How does a binder grip a surface crowded with acidic side chains? This site, on an HTH iclR-type domain-containing protein from Alphaproteobacteria, mixes aspartates and glutamates with a few hydrophobic residues across helices and a loop. Covering it means displacing water from groups that are well solvated.

The target sequence: MRDILRSVLLSTARSGRTLTYAELAKQLALQPPHTIHRAGLLLEDLMRDQEAKAEPQLASFVVSRARAGLPTPGFFMLMRELGLYDGPDMGTEARELVEDERARCAQWI

The starting binder, a nanobody: EVQLLESGGGLVQPGGSLRLSCAASGFTFRYVAMSWVRQAPGKGPEWVSGIRAGDGNTYYADSVKGRFTISRDNSKNTLYLQMNSLRAEDTAVYYCAKLKYIGGEVQIDYRGQGTLVTVSS

The predicted pose of the binder on its target:
């Protein structure tokens, strides 16, 4: 599952697009119930793996429409836990973090 | 890898001043809260000062308020501690620390090797 998730997000990053959590769950072929929540858990697993490898965060390409195209609060909470960010989960600072992380991914791939 | 390299320690007389520096690498410095921690000989570590990433708010232990100033230069990835009116009880190894937050609590993520400050007549 982690390899499939990584492949989906690498493809997304190369295209310059983003995915919603619902779209990600579909691309991972997750079966009901709770597919969006389970996609989130898989993203968190990848985030920890990427931090351990000093890689930029592919999870920055997965967004919530309800949050004006930002990742969920859980993304920012884990970024803080991993020592990668000390700031809020919305507003200018959050948007800059996400844009910077996407740019780092683009340079890295 | 995360690296934190402290410098600027030395021997100084009571009432004197020193400025400590910490060169940071291996992470995006401007997004991360930083602090200074000190450890006097034979004692446990003591938090000295901290600085937030975003708004740059600063915090100080009561024992150093009004005498020490923490600052950062995000363009140089460098953390500073200006220490004025030094006292014998300020003698310690001073460590630069990168912070993280778990469950709303701040914790030390990484710590440097330290720089020795000795305040003595």
């Amino acid at each position: 599952m982690r390899d499939i998730l990584r492949s989906v997000l690498l493809s997304t990053a190369r295209s310059g697009r983003t995915l919603t959590y619902a779209e990600l769950a579909k691309q991972l072929a997750l079966q009901p119930p709770h597919t969006i929540h389970r996609a989130g858990l898989l993203l968190e697993d990848l985030m920890r793996d990427q931090e351990a490898k000093a890689e930029p965060q592919l999870a920055s390409f997965v967004v919530s429409r309800a949050r004006a195209g930002l990742p969920t609060p859980g993304f920012f909470m884990l970024m803080r836990e991993l020592g990668l960010y000390d700031g809020p989960d919305m507003g200018t600072e959050a948007r800059e973090l996400v844009e910077d992380e996407r740019a780092r991914c683009a340079q890295w791939i | 890898e995360v690296q934190l390299l402290e410098s600027g320690g030395g021997l100084v007389q009571p009432g004197g001043s020193l400025r400590l520096s910490c060169a940071a690498s291996g992470f995006t410095f401007r997004y991360v809260a930083m602090s200074w921690v000190r450890q006097a000989p034979g004692k446990g570590p003591e938090w000295v000062s901290g600085i937030r990433a975003g708004d740059g708010n600063t915090y100080y232990a009561d024992s150093v308020k009004g005498r020490f100033t923490i600052s950062r230069d995000n363009s140089k990835n460098t953390l500073y501690l200006q220490m004025n009116s030094l006292r014998a009880e300020d003698t310690a190894v001073y460590y630069c620390a990168k912070l993280k937050y778990i469950g709303g609590e701040v914790q030390i993520d990484y710590r440097g090797q330290g720089t020795l400050v000795t305040v003595s007549s």

Numbering runs sequentially along each chain and follows no antibody scheme. All structures and outcomes here come from computation, not from experiment. Each design is compared with the baseline, the best design up to that point.

## Lys100 in CDR3

Q: What does glutamine in place of Lys100 do?

A: Computed binding goes down sharply. The lysine only grazes target Arg80, Glu81 and Gly83, yet the glutamine design cannot be placed reliably. Losing a positive charge near an acidic surface may be the cause.

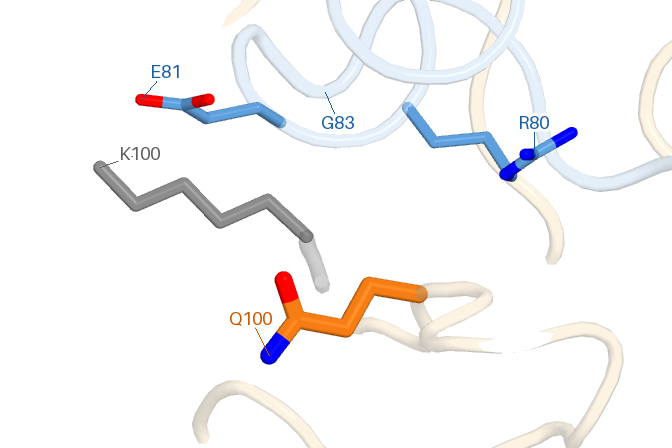
Glutamine (orange) in place of Lys100 (gray), with target Arg80, Glu81 and Gly83 (blue). Only one of the repeated predictions is pictured each time, with dashes for its possible hydrogen bonds; the discussion ignores those that don't recur across predictions.

## Gly54 in CDR2

Q: What about arginine in place of Gly54?

A: It brings a large predicted loss. Glycine sits lightly against target Asp86, and with arginine no dependable complex emerges. The long side chain may fit poorly despite its complementary charge.

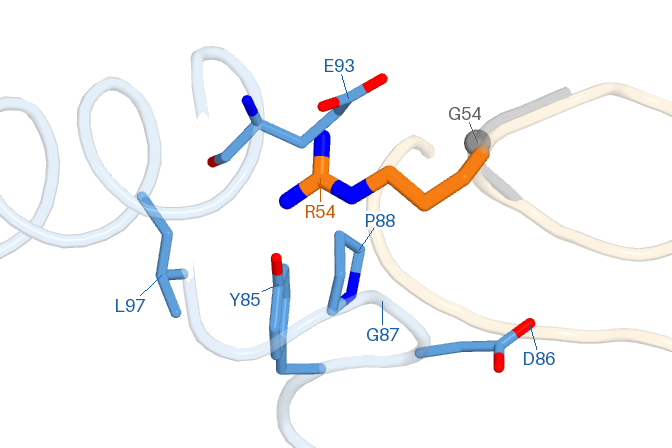
Arginine in place of Gly54, laid onto the earlier pose near target Asp86, Pro88 and Glu93.

## Asp109 in CDR3

Q: How does methionine in place of Asp109 fare?

A: It is inferior by the score. Aspartate brushes target Leu82 and Gly83, while the methionine design has no trustworthy placement, so contacts cannot explain the result.

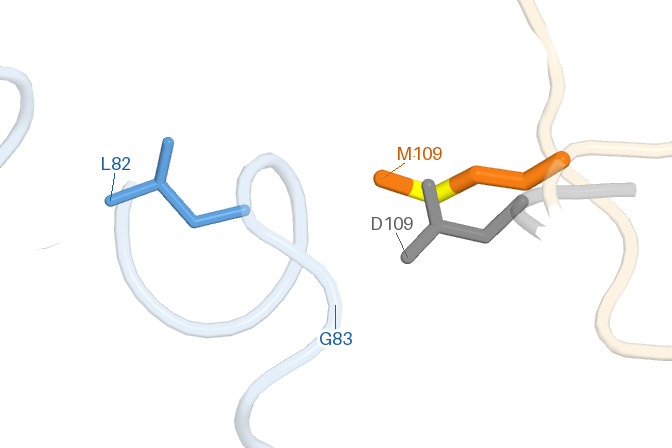
Methionine in place of Asp109, laid onto the earlier pose beside target Leu82 and Gly83.

## Tyr31 in CDR1

Q: What follows from phenylalanine in place of Tyr31?

A: Computed binding goes up, and this becomes the baseline. The ring still rests against target Tyr85 and Leu97, and the backbone hydrogen bond with target Asp86 remains. Tyrosine's hydrogen bond to target Asp100 gives way to packing against Glu96 and Asp100, suggesting that the ring settles better without its hydroxyl. Elsewhere, binder Val32 gains contact with target Leu84, while binder Thr28 loses its hydrogen bond to target Arg104.

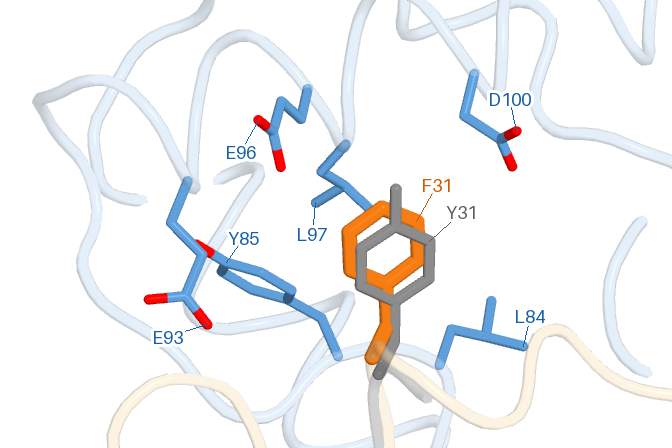
Phenylalanine in place of Tyr31, among target Tyr85, Glu96, Leu97 and Asp100.

## Arg30 in CDR1

Q: Next door, what does tyrosine in place of Arg30 do?

A: The predicted effect is strongly negative. Arginine has only marginal contact with target Asp100 in this model, but tyrosine leaves the binder's position uncertain. Attraction to the acidic helix may matter even without close contact.

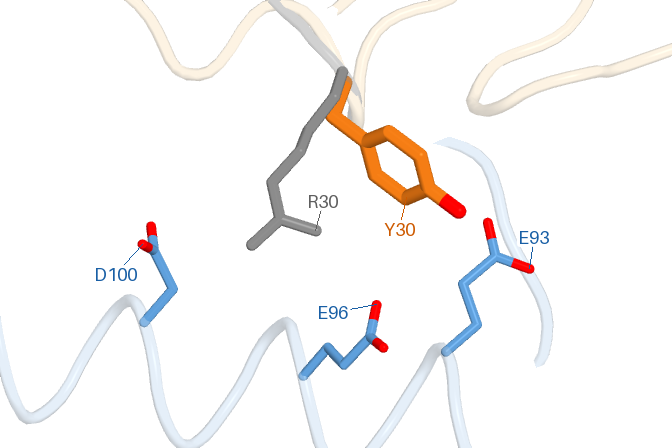
Tyrosine in place of Arg30, laid onto the earlier pose near target Glu93, Glu96 and Asp100.

## Tyr101 in CDR3

Q: How does arginine in place of Tyr101 compare?

A: It is favored by the calculation and joins Phe31 in the baseline. Tyrosine lies against target Asp86, whereas arginine forms a salt bridge with it, a plausible source of the gain. Arginine also keeps the backbone hydrogen bond to target Arg80, leans on that residue and adds a backbone bond to target Glu81.

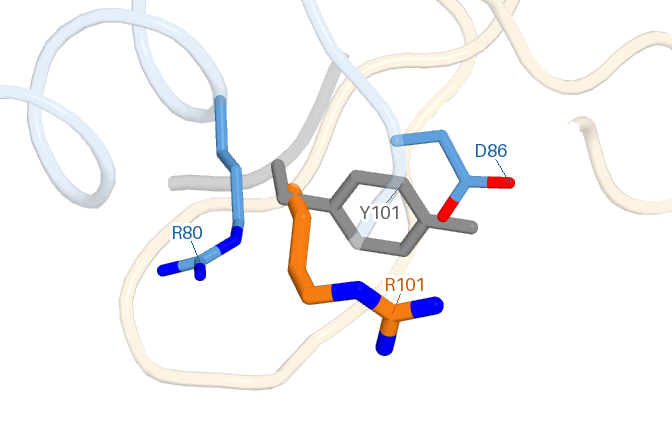
Arginine in place of Tyr101, with target Arg80 and Asp86.

## Gly54 and Asp109 together

Q: What happens with histidine in place of Gly54 and asparagine in place of Asp109?

A: The pair gives a predicted gain, and both edits carry forward. Where glycine skims target Glu93, histidine hydrogen-bonds to it, nestles against target Asp86, Gly87 and Pro88, and bonds to Asp86 through its backbone. Asparagine trades faint contact with target Leu82 and Gly83 for a hydrogen bond to target Glu51. Other contacts shift: target Asp100 gains a hydrogen bond from binder Thr28 and loses its pairing with binder Arg30. This design alone cannot divide the credit.

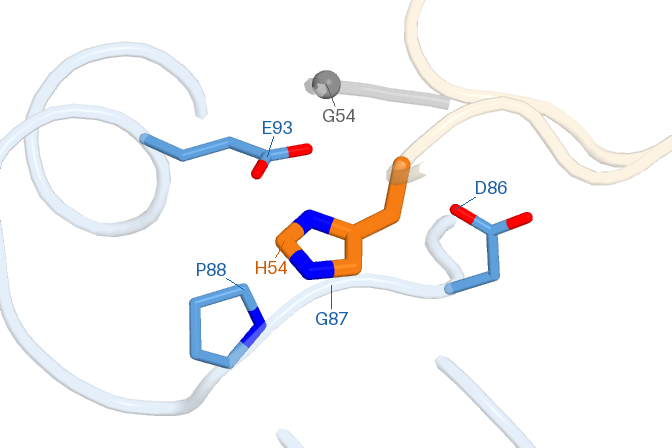
Histidine in place of Gly54, with target Asp86, Gly87, Pro88 and Glu93.

## Lys98 in CDR3

Q: What is the effect of histidine in place of Lys98?

A: Computed binding goes down steeply. Lysine hydrogen-bonds to the backbone of target Leu82 and Gly83, while histidine reaches only Gly83. A long, charged amine probably serves these carbonyls better than a short, mostly neutral ring.

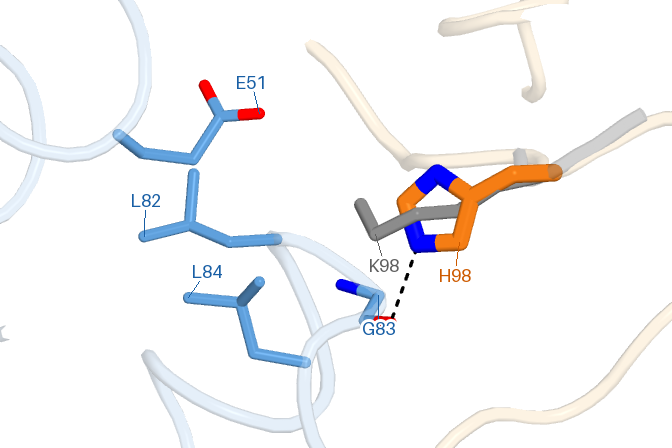
Histidine in place of Lys98, near target Glu51, Leu82, Gly83 and Leu84.

## Phe31 in CDR1

Q: How does leucine in place of Phe31 perform?

A: It is far inferior by the score. Phenylalanine spans target Tyr85, Glu96, Leu97 and Asp100, and the leucine design finds no reliable position. Hydrophobicity alone seems insufficient without a broad, flat ring.

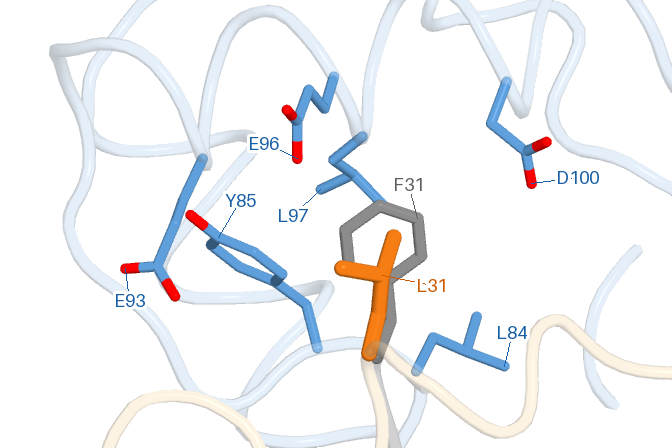
Leucine in place of Phe31, with target Tyr85, Glu96, Leu97 and Asp100.

## Arg52 in CDR2

Q: What comes of glutamate in place of Arg52?

A: The predicted effect is negative. Arginine donates a hydrogen bond to the backbone of target Asp86, which glutamate hardly contacts. A carboxylate cannot supply that bond and is probably repelled by the aspartate.

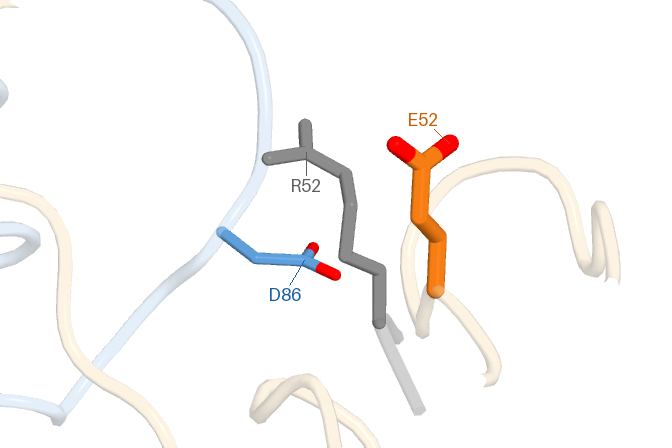
Glutamate in place of Arg52, beside target Asp86.

## Leu99 in CDR3

Q: And histidine in place of Leu99?

A: The calculation strongly disfavors it. Both residues merely brush target Leu82 and Gly83, but binder Lys98 and Arg52 lose their hydrogen bonds to target Leu82 and Asp86, respectively. Leucine may act indirectly, supporting the binder's loops.

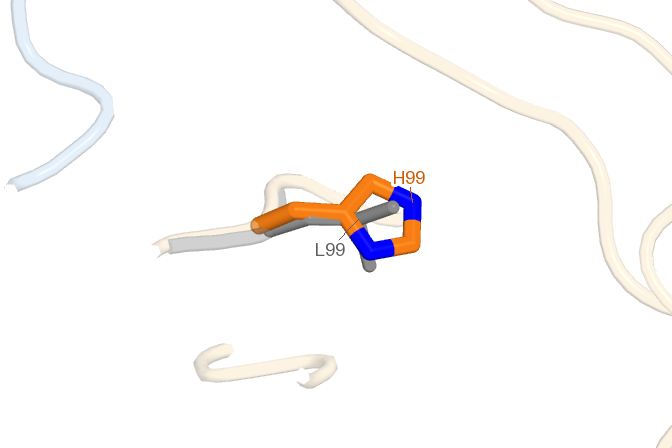
Histidine in place of Leu99, with no target residue close enough to draw.

## Asn109 in CDR3

Q: What does aspartate in place of Asn109 do, with binder His54 retained?

A: Computed binding goes down. The hydrogen bond to target Glu51 disappears, leaving slight contact with target Leu82 and Gly83. This isolates a contribution from asparagine, probably because its amide can donate a hydrogen bond to a glutamate that aspartate would repel.

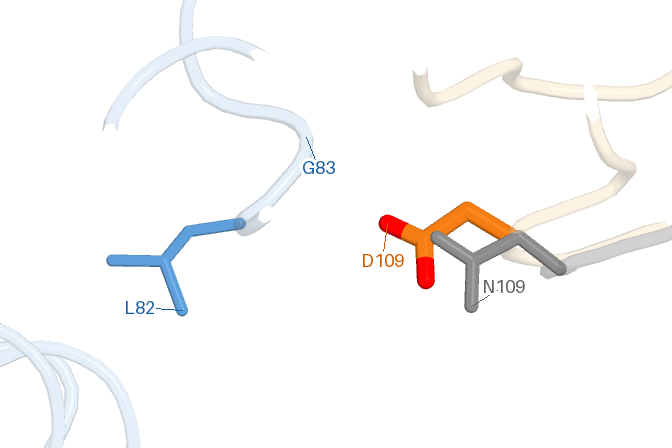
Aspartate in place of Asn109, with the old binder laid onto the new pose near target Leu82 and Gly83.

## His54 in CDR2

Q: How does phenylalanine in place of His54 fare?

A: The result is a predicted loss. Phenylalanine lies against target Tyr85, Asp86, Gly87 and Glu93, but lacks histidine's hydrogen bonds to Asp86 and Glu93 and its contact with Pro88. The position appears to prefer a ring that can also hydrogen-bond.

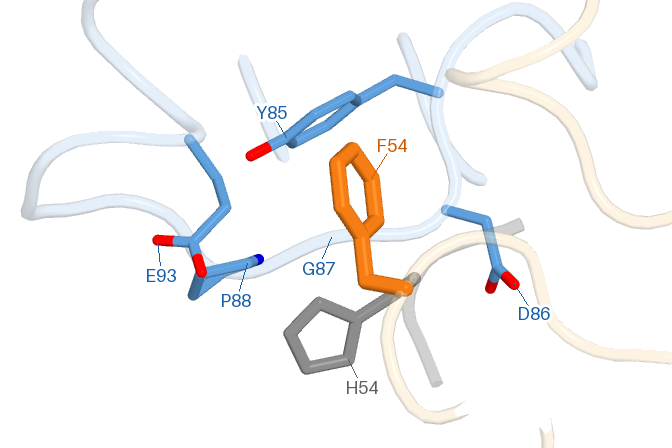
Phenylalanine in place of His54, with target Tyr85, Asp86, Gly87, Pro88 and Glu93.

## Asn109 and a branched side chain

Q: What about isoleucine in place of Asn109?

A: The predicted loss is large. Isoleucine only grazes target Glu51 and cannot hydrogen-bond to it, and binder Arg52 and Lys98 also lose bonds to the target backbone. Together with the methionine design, this suggests that a nonpolar side chain is unsuitable here.

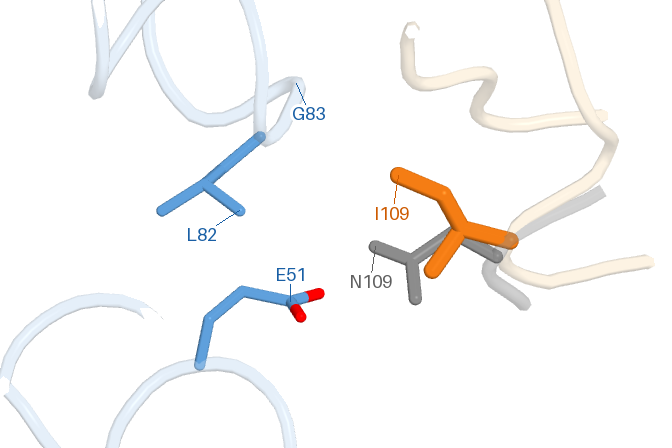
Isoleucine in place of Asn109, near target Glu51, Leu82 and Gly83.

## Val32 and Asn109 together

Q: What happens with leucine in place of Val32 and aspartate in place of Asn109?

A: The pair is heavily disfavored by the calculation. In the baseline, valine contacts target Leu84 and asparagine bonds to target Glu51, but the edited binder cannot be positioned with confidence. Aspartate alone costs less, so leucine may add crowding, though it is not tested separately.

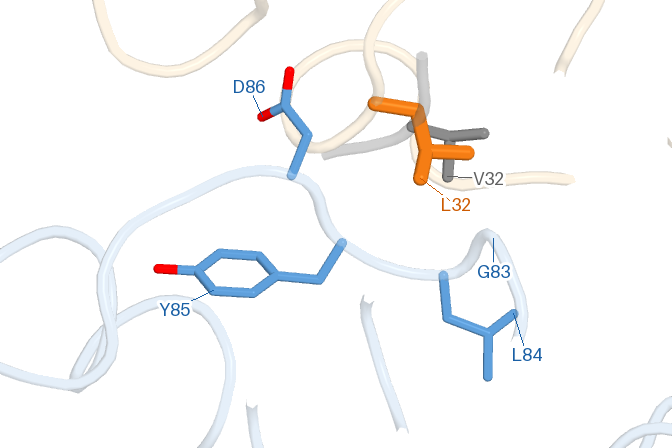
Leucine in place of Val32, with target Gly83, Leu84, Tyr85 and Asp86.

## Thr28 in CDR1

Q: What does lysine in place of Thr28 do?

A: Computed binding goes down a long way. Threonine's hydrogen bond to target Asp100 becomes a salt bridge, and lysine also touches target Arg104. These contacts do not readily explain the loss, although repulsion from that arginine could contribute.

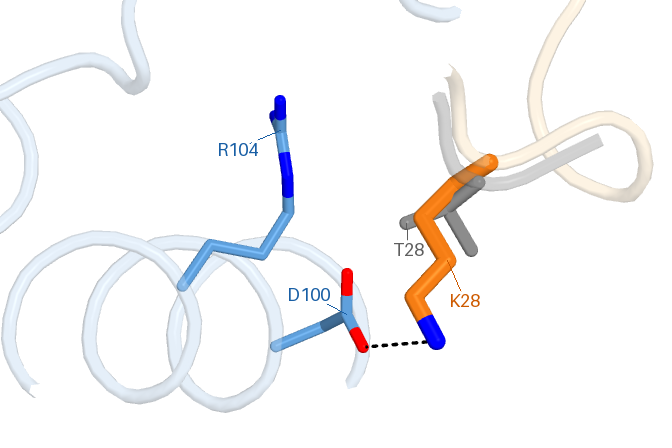
Lysine in place of Thr28, with target Asp100 and Arg104.

## What this target wants

The best design carries Phe31, His54, Arg101 and Asn109, and is far superior to the start by the score, with a confidently predicted interface.

Its sequence: EVQLLESGGGLVQPGGSLRLSCAASGFTFRFVAMSWVRQAPGKGPEWVSGIRAHDGNTYYADSVKGRFTISRDNSKNTLYLQMNSLRAEDTAVYYCAKLKRIGGEVQINYRGQGTLVTVSS

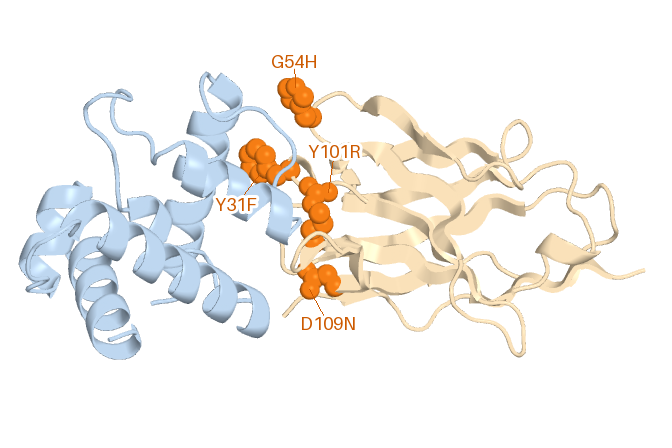
The final complex, with the target pale blue, the binder pale orange and side chains that differ from the start as orange spheres.

The predictions favor an aromatic anchor surrounded by hydrogen-bond donors and positive charge. Binder position 31 does best with phenylalanine against target Tyr85 and Leu97, beside a compact Val32 on target Leu84. Position 54 prefers a polar ring that reaches target Glu93, and position 109 a neutral amide facing target Glu51. A small polar Thr28 suits target Asp100.

Basic residues carry much of the remaining modelled interface. Binder Arg30 and Lys100 form salt bridges with target Glu96 and Glu51, respectively, while binder Arg52 and Lys98 hold the target backbone. Arginine is also favored at position 101, although in the final model it contacts target Glu81 without the earlier bridge to Asp86.

The calculations disfavor replacing the binder's basic residues at 30, 52, 98 and 100, putting acidic or nonpolar side chains at 109, losing the ring at 31, or exchanging Leu99 for histidine. Positive charge also has to fit its position: even against this acidic site, lysine at 28 and arginine at 54 bring large predicted losses.